# Editing a minibinder against MinC

The target was the bacterial septum site-determining protein MinC.

Target sequence: PPPAGLTVRHPVRSGQVIYVPHGDLVVLSPVSSGAELIANDNIHVYAPLRGRAMAGAHNNADASIFCMSLEAEFVSIAGRYLMADEIPDEHRGKPARISVQNDGLVITRL

Starting binder sequence: MKLSIRESPEEIDVELPPELRERPDLLTVELDLDGDIIIVAFPNLEAIEENREDLQEIIDQLEARAAAQ

The two are predicted to dock like this:
């Protein structure tokens, strides 16, 4: 049977890393600056994402990152990435979906 | 359940992503219940102790999932 992933109800704090090798990582609390989330499939942050998120880790370009406030230091999907200073101002601090399109990351408004 | 704390990533049972493999400064906690694996890393032992309840919630989730099969 396929793995169910992980749902995290507590804040993910600076210096912590959570890695989910199989399934989605769902976080229901803030992800602090200096925290890291890693998953092979999707990452859902129903809270502010201030740290780093790396989805689709084994070249799963169909993965997405969802967050309620895009304040990330770094986001990547399947090896394509954006640093904080590359995030367009119109998406900063806003609900967002990050996905791969044309071998690059695109941000769409939620 | 197999729970291990490692000061070096070399002895973790699952292949770690480079983001963790290249972090010898972190203590990694491997939570492995019959191949249902979650990895959580912390900067030091104090951080692990301060977050015991959070770790226990993850452990409880894995155990509940296994019991439901």
């Amino acid at each position: 049977p396929p793995p169910a992933g992980l749902t995290v109800r507590h804040p993910v704090r600076s210096g912590q890393v959570i890695y989910v090798p199989h399934g989605d990582l769902v976080v229901l609390s803030p992800v602090s600056s200096g925290a890291e989330l890693i998953a092979n499939d999707n990452i859902h942050v129903y809270a502010p994402l201030r740290g780093r998120a790396m989805a689709g880790a084994h070249n799963n370009a169909d993965a997405s990152i969802f967050c309620m406030s895009l304040e990330a230091e770094f986001v990547s999907i399947a090896g394509r990435y954006l640093m904080a200073d590359e995030i367009p101002d119109e998406h900063r601090g806003k609900p967002a979906r990050i996905s791969v399109q044309n071998d690059g990351l695109v941000i769409t408004r939620l | 359940m197999k729970l291990s704390i490692r000061e070096s990533p070399e002895e973790i049972d699952v292949e770690l992503p480079p983001e963790l493999r290249e972090r010898p400064d972190l203590l990694t906690v491997e939570l492995d219940l019959d191949g249902d694996i979650i990895i959580v890393a912390f900067p030091n032992l104090e951080a692990i102790e301060e977050n015991r309840e959070d770790l226990q919630e993850i452990i409880d989730q894995l155990e509940a999932r296994a019991a439901a099969q």

All structures and outcomes here were predicted by computation, and none was tested experimentally.

## p.Pro17Tyr and p.Ala41Leu

The predicted interaction between MinC and the variant carrying p.Pro17Tyr and p.Ala41Leu suffered badly compared with the starting design, which remained the running best. In a binder loop, Tyr17 kept proline's contacts with target Tyr19 and Ile38 and also reached target Ala57. On the binder's third strand, Leu41 still packed against target Val17 and shared a backbone hydrogen bond with it. Binder Leu20, however, lost target Val17 and Tyr19, suggesting that the added bulk at one or both positions displaced it.

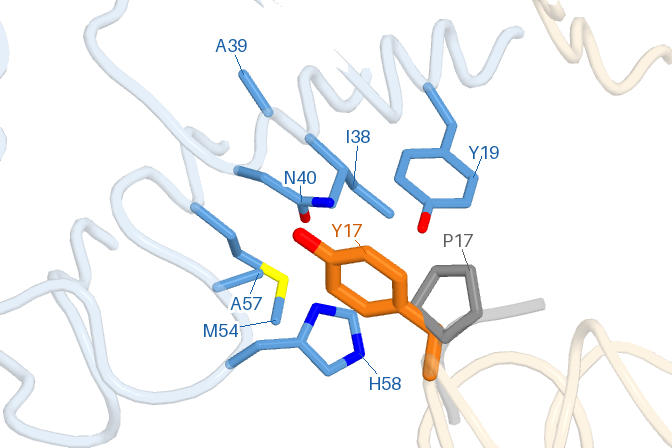
The p.Pro17Tyr site, with the old side chain in gray, the new one in orange and target residues, including Tyr19, Ile38 and Ala57, in blue. Each close-up shows one of several predicted models, with close polar atoms joined by dashes; a bond that most other predictions lack is treated as absent in the text.

## p.Asn44Ser and p.Arg65Tyr

Introduced into the binder, p.Asn44Ser and p.Arg65Tyr improved the predicted affinity, and this variant became the running best. Loop position 44 made no lasting target contact before or after. In the second helix, Arg65 had rested on target Ala4 and hydrogen-bonded to the backbone of target Gly5. Tyr65 kept the Ala4 contact and bonded to the backbone of target Pro2 instead.

Elsewhere, binder Glu19, Asp36 and Leu62 gained contacts with target Ile38, His22 and Leu6, respectively, while binder Ile38 left Leu6. A flat ring tipped with a hydroxyl may suit the target's uncharged, proline-rich end, although neither replacement was tested alone.

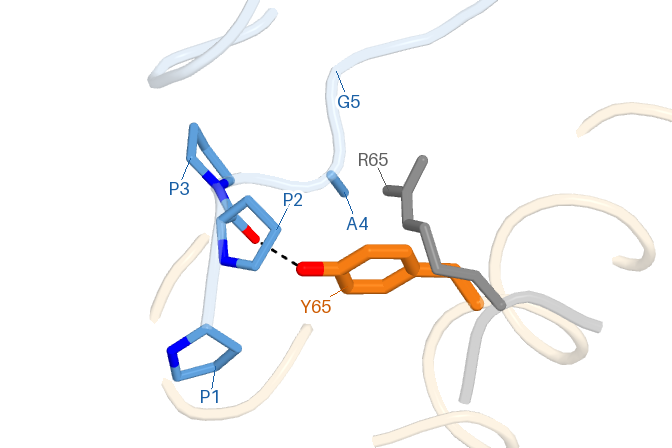
The p.Arg65Tyr site beside target residues Pro1 through Gly5.

## p.Asp36Ser and p.Leu62Gly

Together, p.Asp36Ser and p.Leu62Gly were predicted to strongly disfavor complex formation, and neither was kept. Binder Asp36 had leaned on target His22, whereas Ser36 only grazed target Ala4. Gly62 had no side chain to offer target Leu6, and binder Tyr65 lost its hydrogen bond to target Pro2. Lost packing is a plausible cause, as is glycine's tendency to destabilize helices.

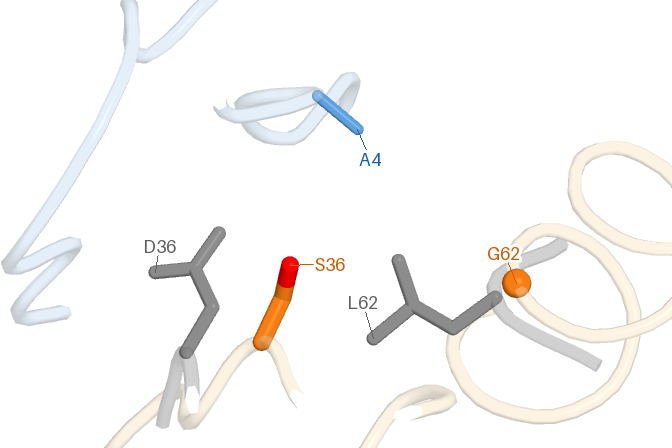
The p.Asp36Ser and p.Leu62Gly sites with target Ala4, the old binder overlaid on the new pose.

## p.Glu19Arg and p.Ile39Val

There was reason to expect that p.Glu19Arg with p.Ile39Val made binding neither stronger nor weaker, so the running best stood. In the first helix, Arg19 kept glutamate's contact with target Met54, lost target Ile38 and formed a salt bridge with target Glu36. It also lay near the like charge of target Arg52, which may have offset that attraction. Binder Val39 preserved both the packing and the backbone hydrogen bond with target Tyr19.

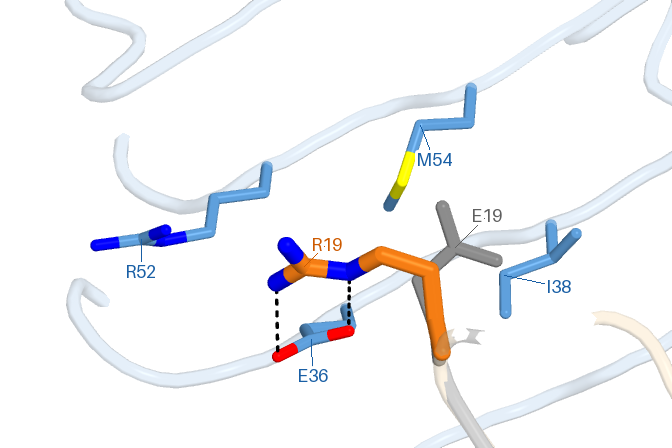
The p.Glu19Arg site with target Glu36, Ile38, Arg52 and Met54.

## p.Ala41Ile

The modelled interaction between MinC and the p.Ala41Ile variant suffered severely, and the replacement was dropped. Binder Ala41 had sat against target Val17, backbone bonded to backbone, but with isoleucine the binder could not be placed reliably. Since the earlier Leu41 variant also fared poorly, this strand pairing probably left little room for a larger side chain.

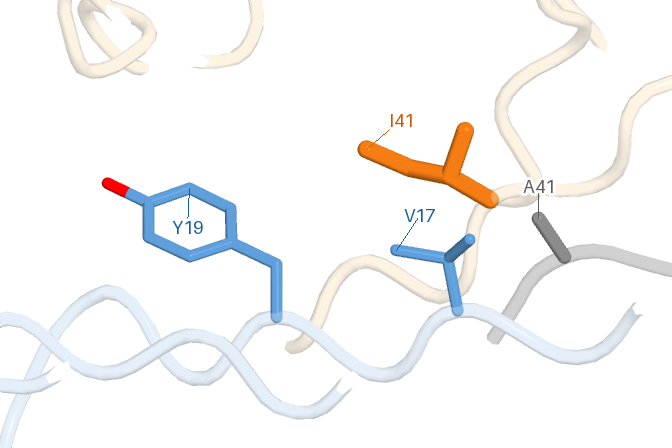
The p.Ala41Ile site with target Val17 and Tyr19.

## p.Leu62Phe

Placed in the running best, p.Leu62Phe gave a greatly compromised predicted affinity and was discarded. Leucine had packed against target Leu6, while phenylalanine merely brushed target Ala4 and Gly5. Binder Asp36 also lost target His22. Taken with the Gly62 variant, this suggested that the site needed leucine's size and shape as well as its hydrophobicity.

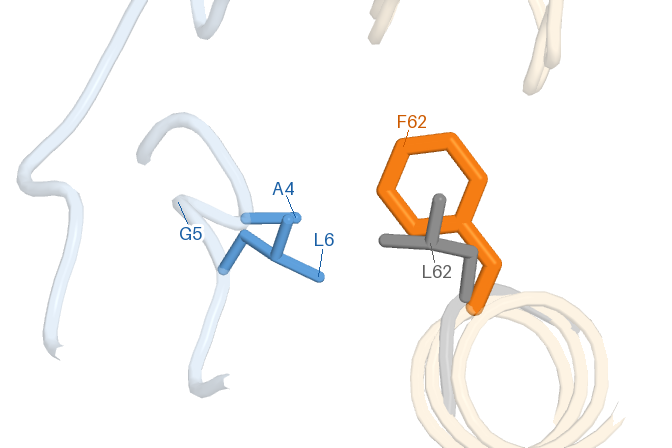
The p.Leu62Phe site with target Ala4, Gly5 and Leu6.

## p.Glu57Phe

According to the prediction, p.Glu57Phe heavily disfavored complex formation, and it was not retained. From the binder's second helix, Glu57 had lain against target Arg9 and formed a salt bridge with it. The variant yielded no trustworthy arrangement of the complex. Phenylalanine cannot supply a negative charge, so losing that ion pair may have contributed.

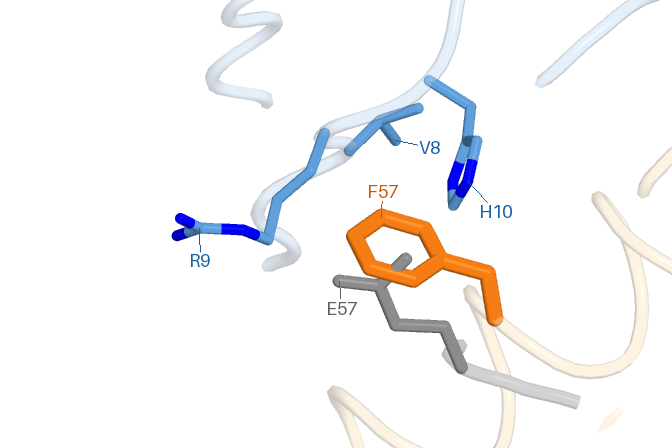
The p.Glu57Phe site with target Val8, Arg9 and His10.

## p.Val40Met and p.Tyr65Ile

The pair p.Val40Met and p.Tyr65Ile was expected to make binding much weaker, leaving the running best unchanged. Binder Met40 packed against target Ile18, which valine had only skimmed. Binder Ile65 retained target Ala4 but lacked the hydroxyl for bonding to target Pro2, and binder Ile58 and Leu62 both lost target Leu6. The second helix appeared to have loosened, though either replacement could have been responsible.

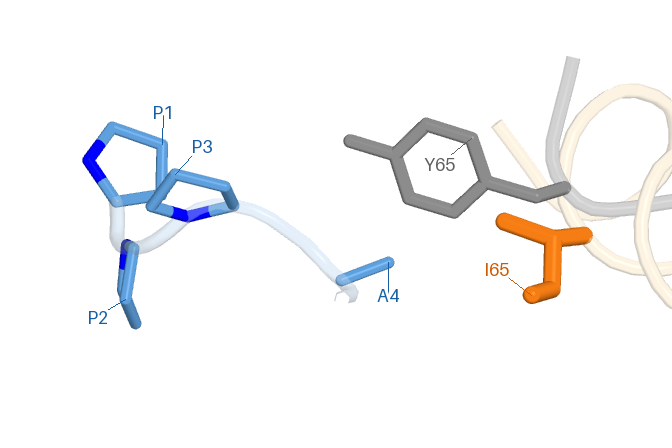
The p.Tyr65Ile site with target Pro1 through Ala4.

## p.Leu27Ile

The predicted interaction between MinC and the p.Leu27Ile variant benefited, making it the running best. Neither side chain at this position on the second strand made sustained contact with the target. Binder Ile38 regained target Leu6, but that had also happened in poorer variants, so the contacts did not explain the gain. A change in the binder's internal packing is one possibility.

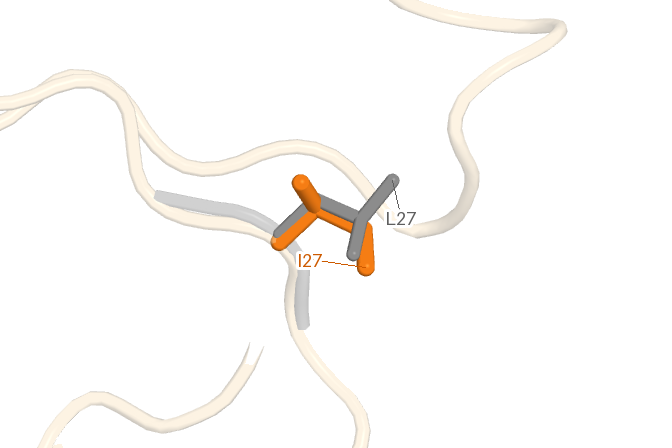
The p.Leu27Ile site, with no target residue near enough to be drawn.

## p.Glu15Gln and p.Leu20Tyr

Introduced together, p.Glu15Gln and p.Leu20Tyr roughly conserved the computed affinity and were not adopted. Binder Gln15 exchanged glancing contacts with target Tyr19 and His58 for packing against target Gly79. Binder Tyr20 left target Val17 and Tyr19 for target Arg52, Phe74 and Met83, adding a hydrogen bond to target Glu73. Binder Pro17 and Glu19 lost contacts while Ile12 and Val14 gained some, so this segment seemed to have found a different but comparable fit.

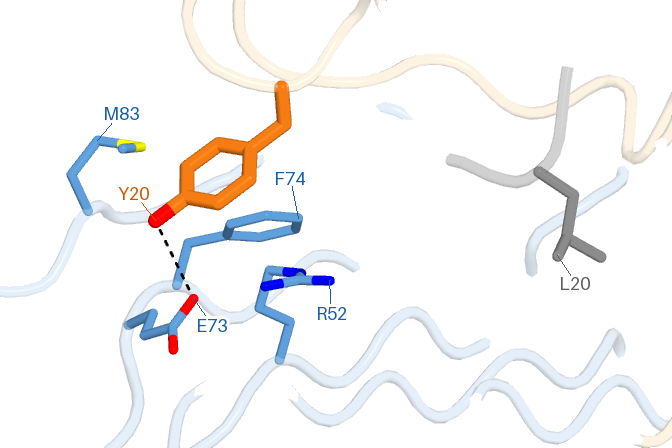
The p.Leu20Tyr site with target Arg52, Glu73, Phe74 and Met83, the old binder overlaid on the new pose.

## p.Ile38Met and p.Gln61Tyr

In combination, p.Ile38Met and p.Gln61Tyr likely disfavored complex formation by a wide predicted margin, and both were dropped. Binder Ile38 had touched target Leu6, and binder Gln61 had packed against target Thr7 while hydrogen-bonding to its backbone. The variant's placement was too uncertain to read new contacts from. Either longer side chain may have fitted this stretch poorly.

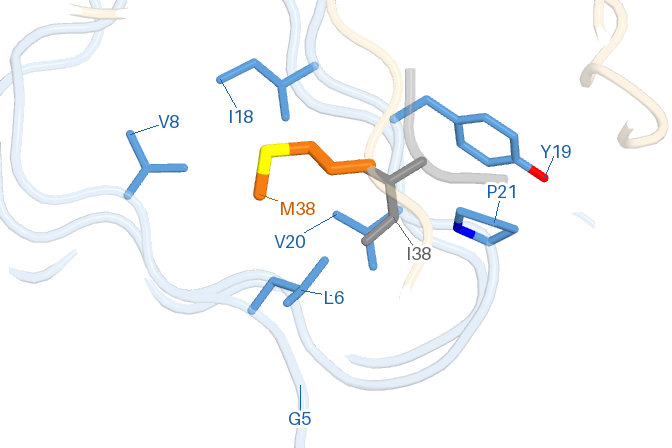
The p.Ile38Met site with target residues including Leu6, Val8, Ile18 and Val20.

## p.Ile12Val

There was reason to expect that p.Ile12Val left binding about as strong as before, and the running best kept isoleucine. This binder loop position had no persistent target contact in either form, so removing a methylene group presumably changed little.

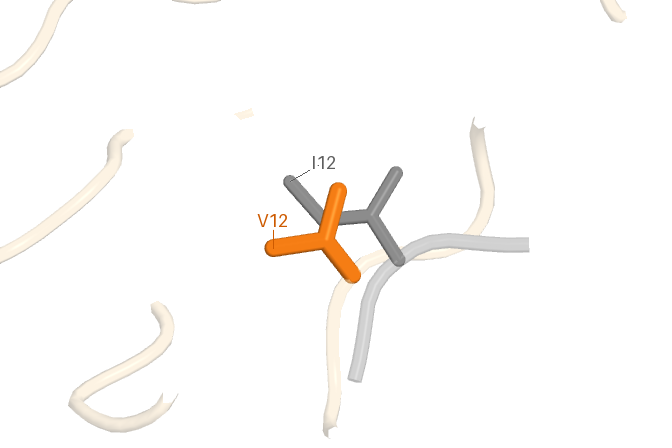
The p.Ile12Val site, with no target residue within drawing range.

## p.Glu19Arg and p.Phe42Asn

The computed interaction with MinC suffered greatly in the variant combining p.Glu19Arg and p.Phe42Asn, which was set aside. Binder Glu19 had contacted target Ile38 and Met54, and binder Phe42 had lain against target Gln16. Afterward, no dependable binding geometry emerged. Arg19 had been tolerated in another combination, so suspicion fell on exchanging the strand's aromatic ring for a small amide, although that replacement was never isolated.

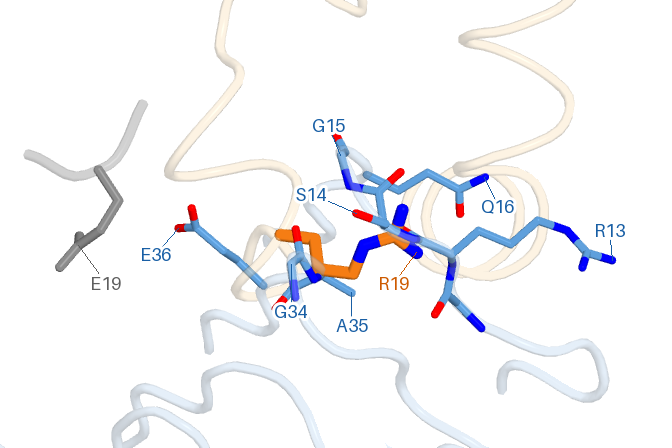
The p.Glu19Arg site, with the variant overlaid on the earlier pose and target residues including Arg13, Gln16 and Glu36.

## p.Asp54Glu and p.Gln61His

Built into the second helix, p.Asp54Glu and p.Gln61His sharply compromised the predicted affinity and were not kept. Like aspartate, Glu54 packed against target His10 and formed a salt bridge with target Arg13. Binder His61 hardly reached target Thr7 and lost the hydrogen bond to its backbone. That pointed to a role for glutamine's flexible amide, without excluding a cost from the longer acid.

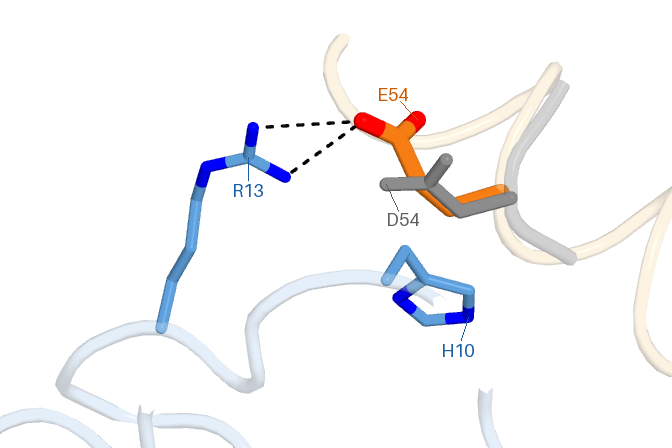
The p.Asp54Glu site with target His10 and Arg13.

## p.Glu15Asp

In the prediction, p.Glu15Asp left complex formation essentially unaffected, and the running best stood. Binder Glu15 had only skirted target Tyr19 and His58, and the shorter aspartate made no regular contact. Those marginal loop contacts apparently contributed little.

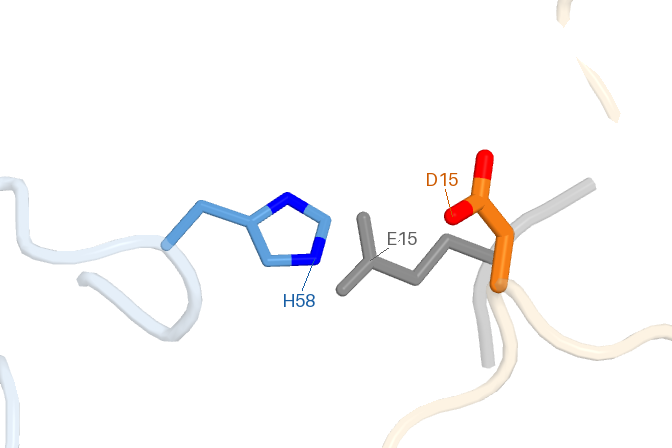
The p.Glu15Asp site with target His58.

## p.Pro43His and p.Asp54Leu

With p.Pro43His and p.Asp54Leu, binding was expected to be far weaker, so neither was carried forward. Binder Pro43 had nestled against target Gly15, which histidine scarcely met. Binder Leu54 still contacted target His10 but could not form aspartate's salt bridge with target Arg13. Binder Ile38 and Leu62 also lost target Leu6. Both the missing charge and the poorer packing may have mattered.

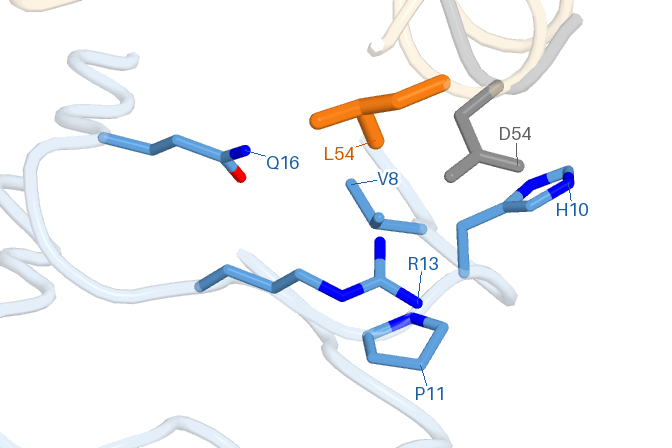
The p.Asp54Leu site with target residues including His10, Arg13 and Gln16.

## p.Arg23Ile and p.Asn51Gln

The predicted interaction between MinC and the variant bearing p.Arg23Ile and p.Asn51Gln suffered, and the pair was rejected. At binder loop position 23, isoleucine gave up the salt bridge with target Glu36 and found no other partner. Binder Gln51 kept asparagine's hydrogen bonds to target Arg13 and Gln16 and added packing against Arg13. Binder Pro17 and Glu19 lost contacts as Ile12 and Asp13 gained others. The missing salt bridge was a plausible but unproven cause.

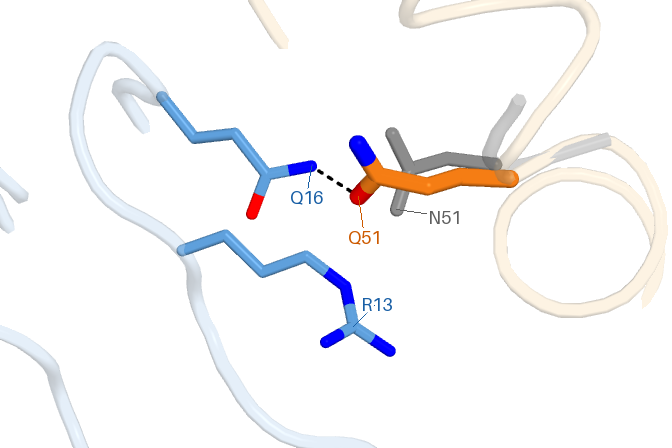
The p.Asn51Gln site with target Arg13 and Gln16.

## p.Gln69Asn

Introduced at the binder's last residue, p.Gln69Asn gave a modelled affinity that was about conserved, and it was not adopted. Asparagine settled against target Pro1, which glutamine had only brushed. Chain ends are often mobile, which may be why the closer contact brought no clear benefit.

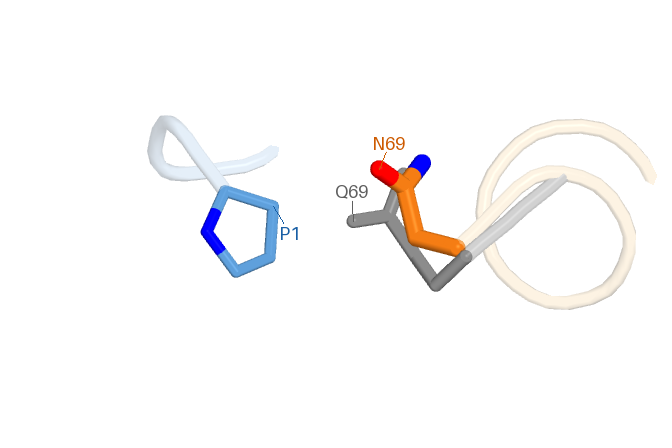
The p.Gln69Asn site with target Pro1.

## p.Thr28Val and p.Ile37Arg

Together, p.Thr28Val and p.Ile37Arg were predicted to favor complex formation, and the variant became the running best. Position 28 on the second strand had no stable target contact in either form. On the third strand, Arg37 only grazed target Tyr19 and Pro21, as isoleucine had. Binder Leu16 gained target Tyr19, while binder Ile38 lost target Leu6. These shifts neither clearly explained the gain nor showed which replacement produced it.

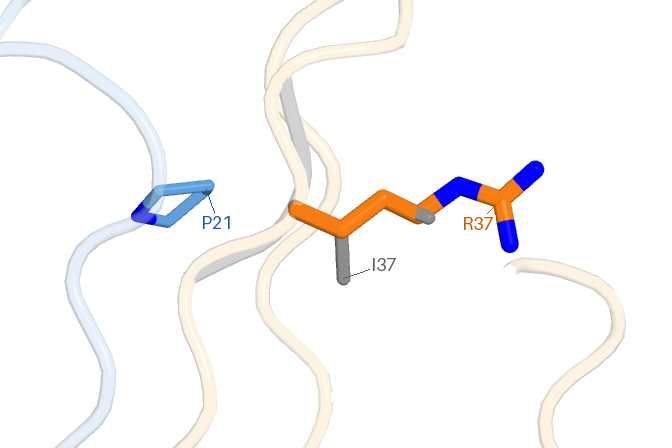
The p.Ile37Arg site with target Pro21.

## The final design

The best design overall carried p.Leu27Ile, p.Thr28Val, p.Ile37Arg, p.Asn44Ser and p.Arg65Tyr. It was predicted to be far better than the starting binder, and its interface was modelled with confidence.

Final binder sequence: MKLSIRESPEEIDVELPPELRERPDLIVVELDLDGDRIIVAFPSLEAIEENREDLQEIIDQLEAYAAAQ

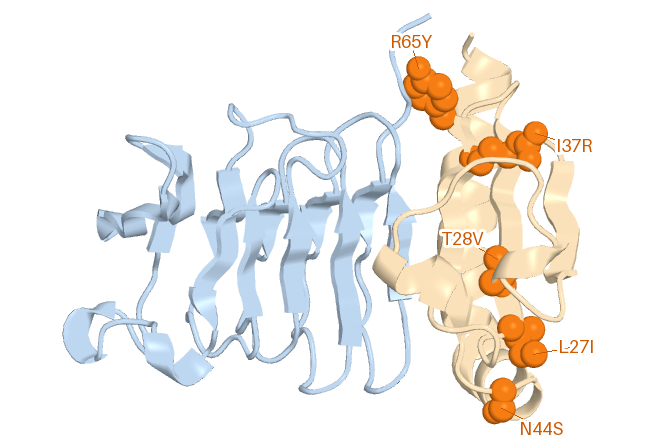
The whole final complex, with the target in pale blue, the binder in pale orange and side chains that differ from the start as orange spheres.

## What MinC wants from a binder

The predictions favored a binder strand paired with the target's, using backbone hydrogen bonds from binder positions 39 and 41 to target Tyr19 and Val17. Position 39 accepted isoleucine or, in one combination, valine, while position 41 did best as a small alanine. Next to it, binder Phe42 and Pro43 supplied rings that packed against target Gln16 and Gly15.

Along the binder's second helix, the favored side chains matched the changing chemistry of the target. Polar Asn51 and acidic Asp54 met target Arg13, and Glu57, which paired with target Arg9 in an intermediate design, was worth keeping. Aliphatic Ile58 and Leu62 covered target Leu6, while Gln61 and Tyr65 hydrogen-bonded to the target backbone at Thr7 and Pro2.

Binder Leu16, Pro17 and Leu20 provided nonpolar packing around target Tyr19, with binder Glu19 against target Met54 and binder Arg23 paired with target Glu36. This region tolerated some rearrangement, though without a predicted gain.

The predictions argued against enlarging binder position 41, swapping Leu62 for an aromatic ring or replacing Glu57 with one. Less directly, paired replacements warned against removing the charges at positions 23 and 54, the ring at 42 or the hydrogen bonds at 61 and 65. With those features preserved, the predictions also rewarded some changes away from the contact surface, as p.Leu27Ile showed.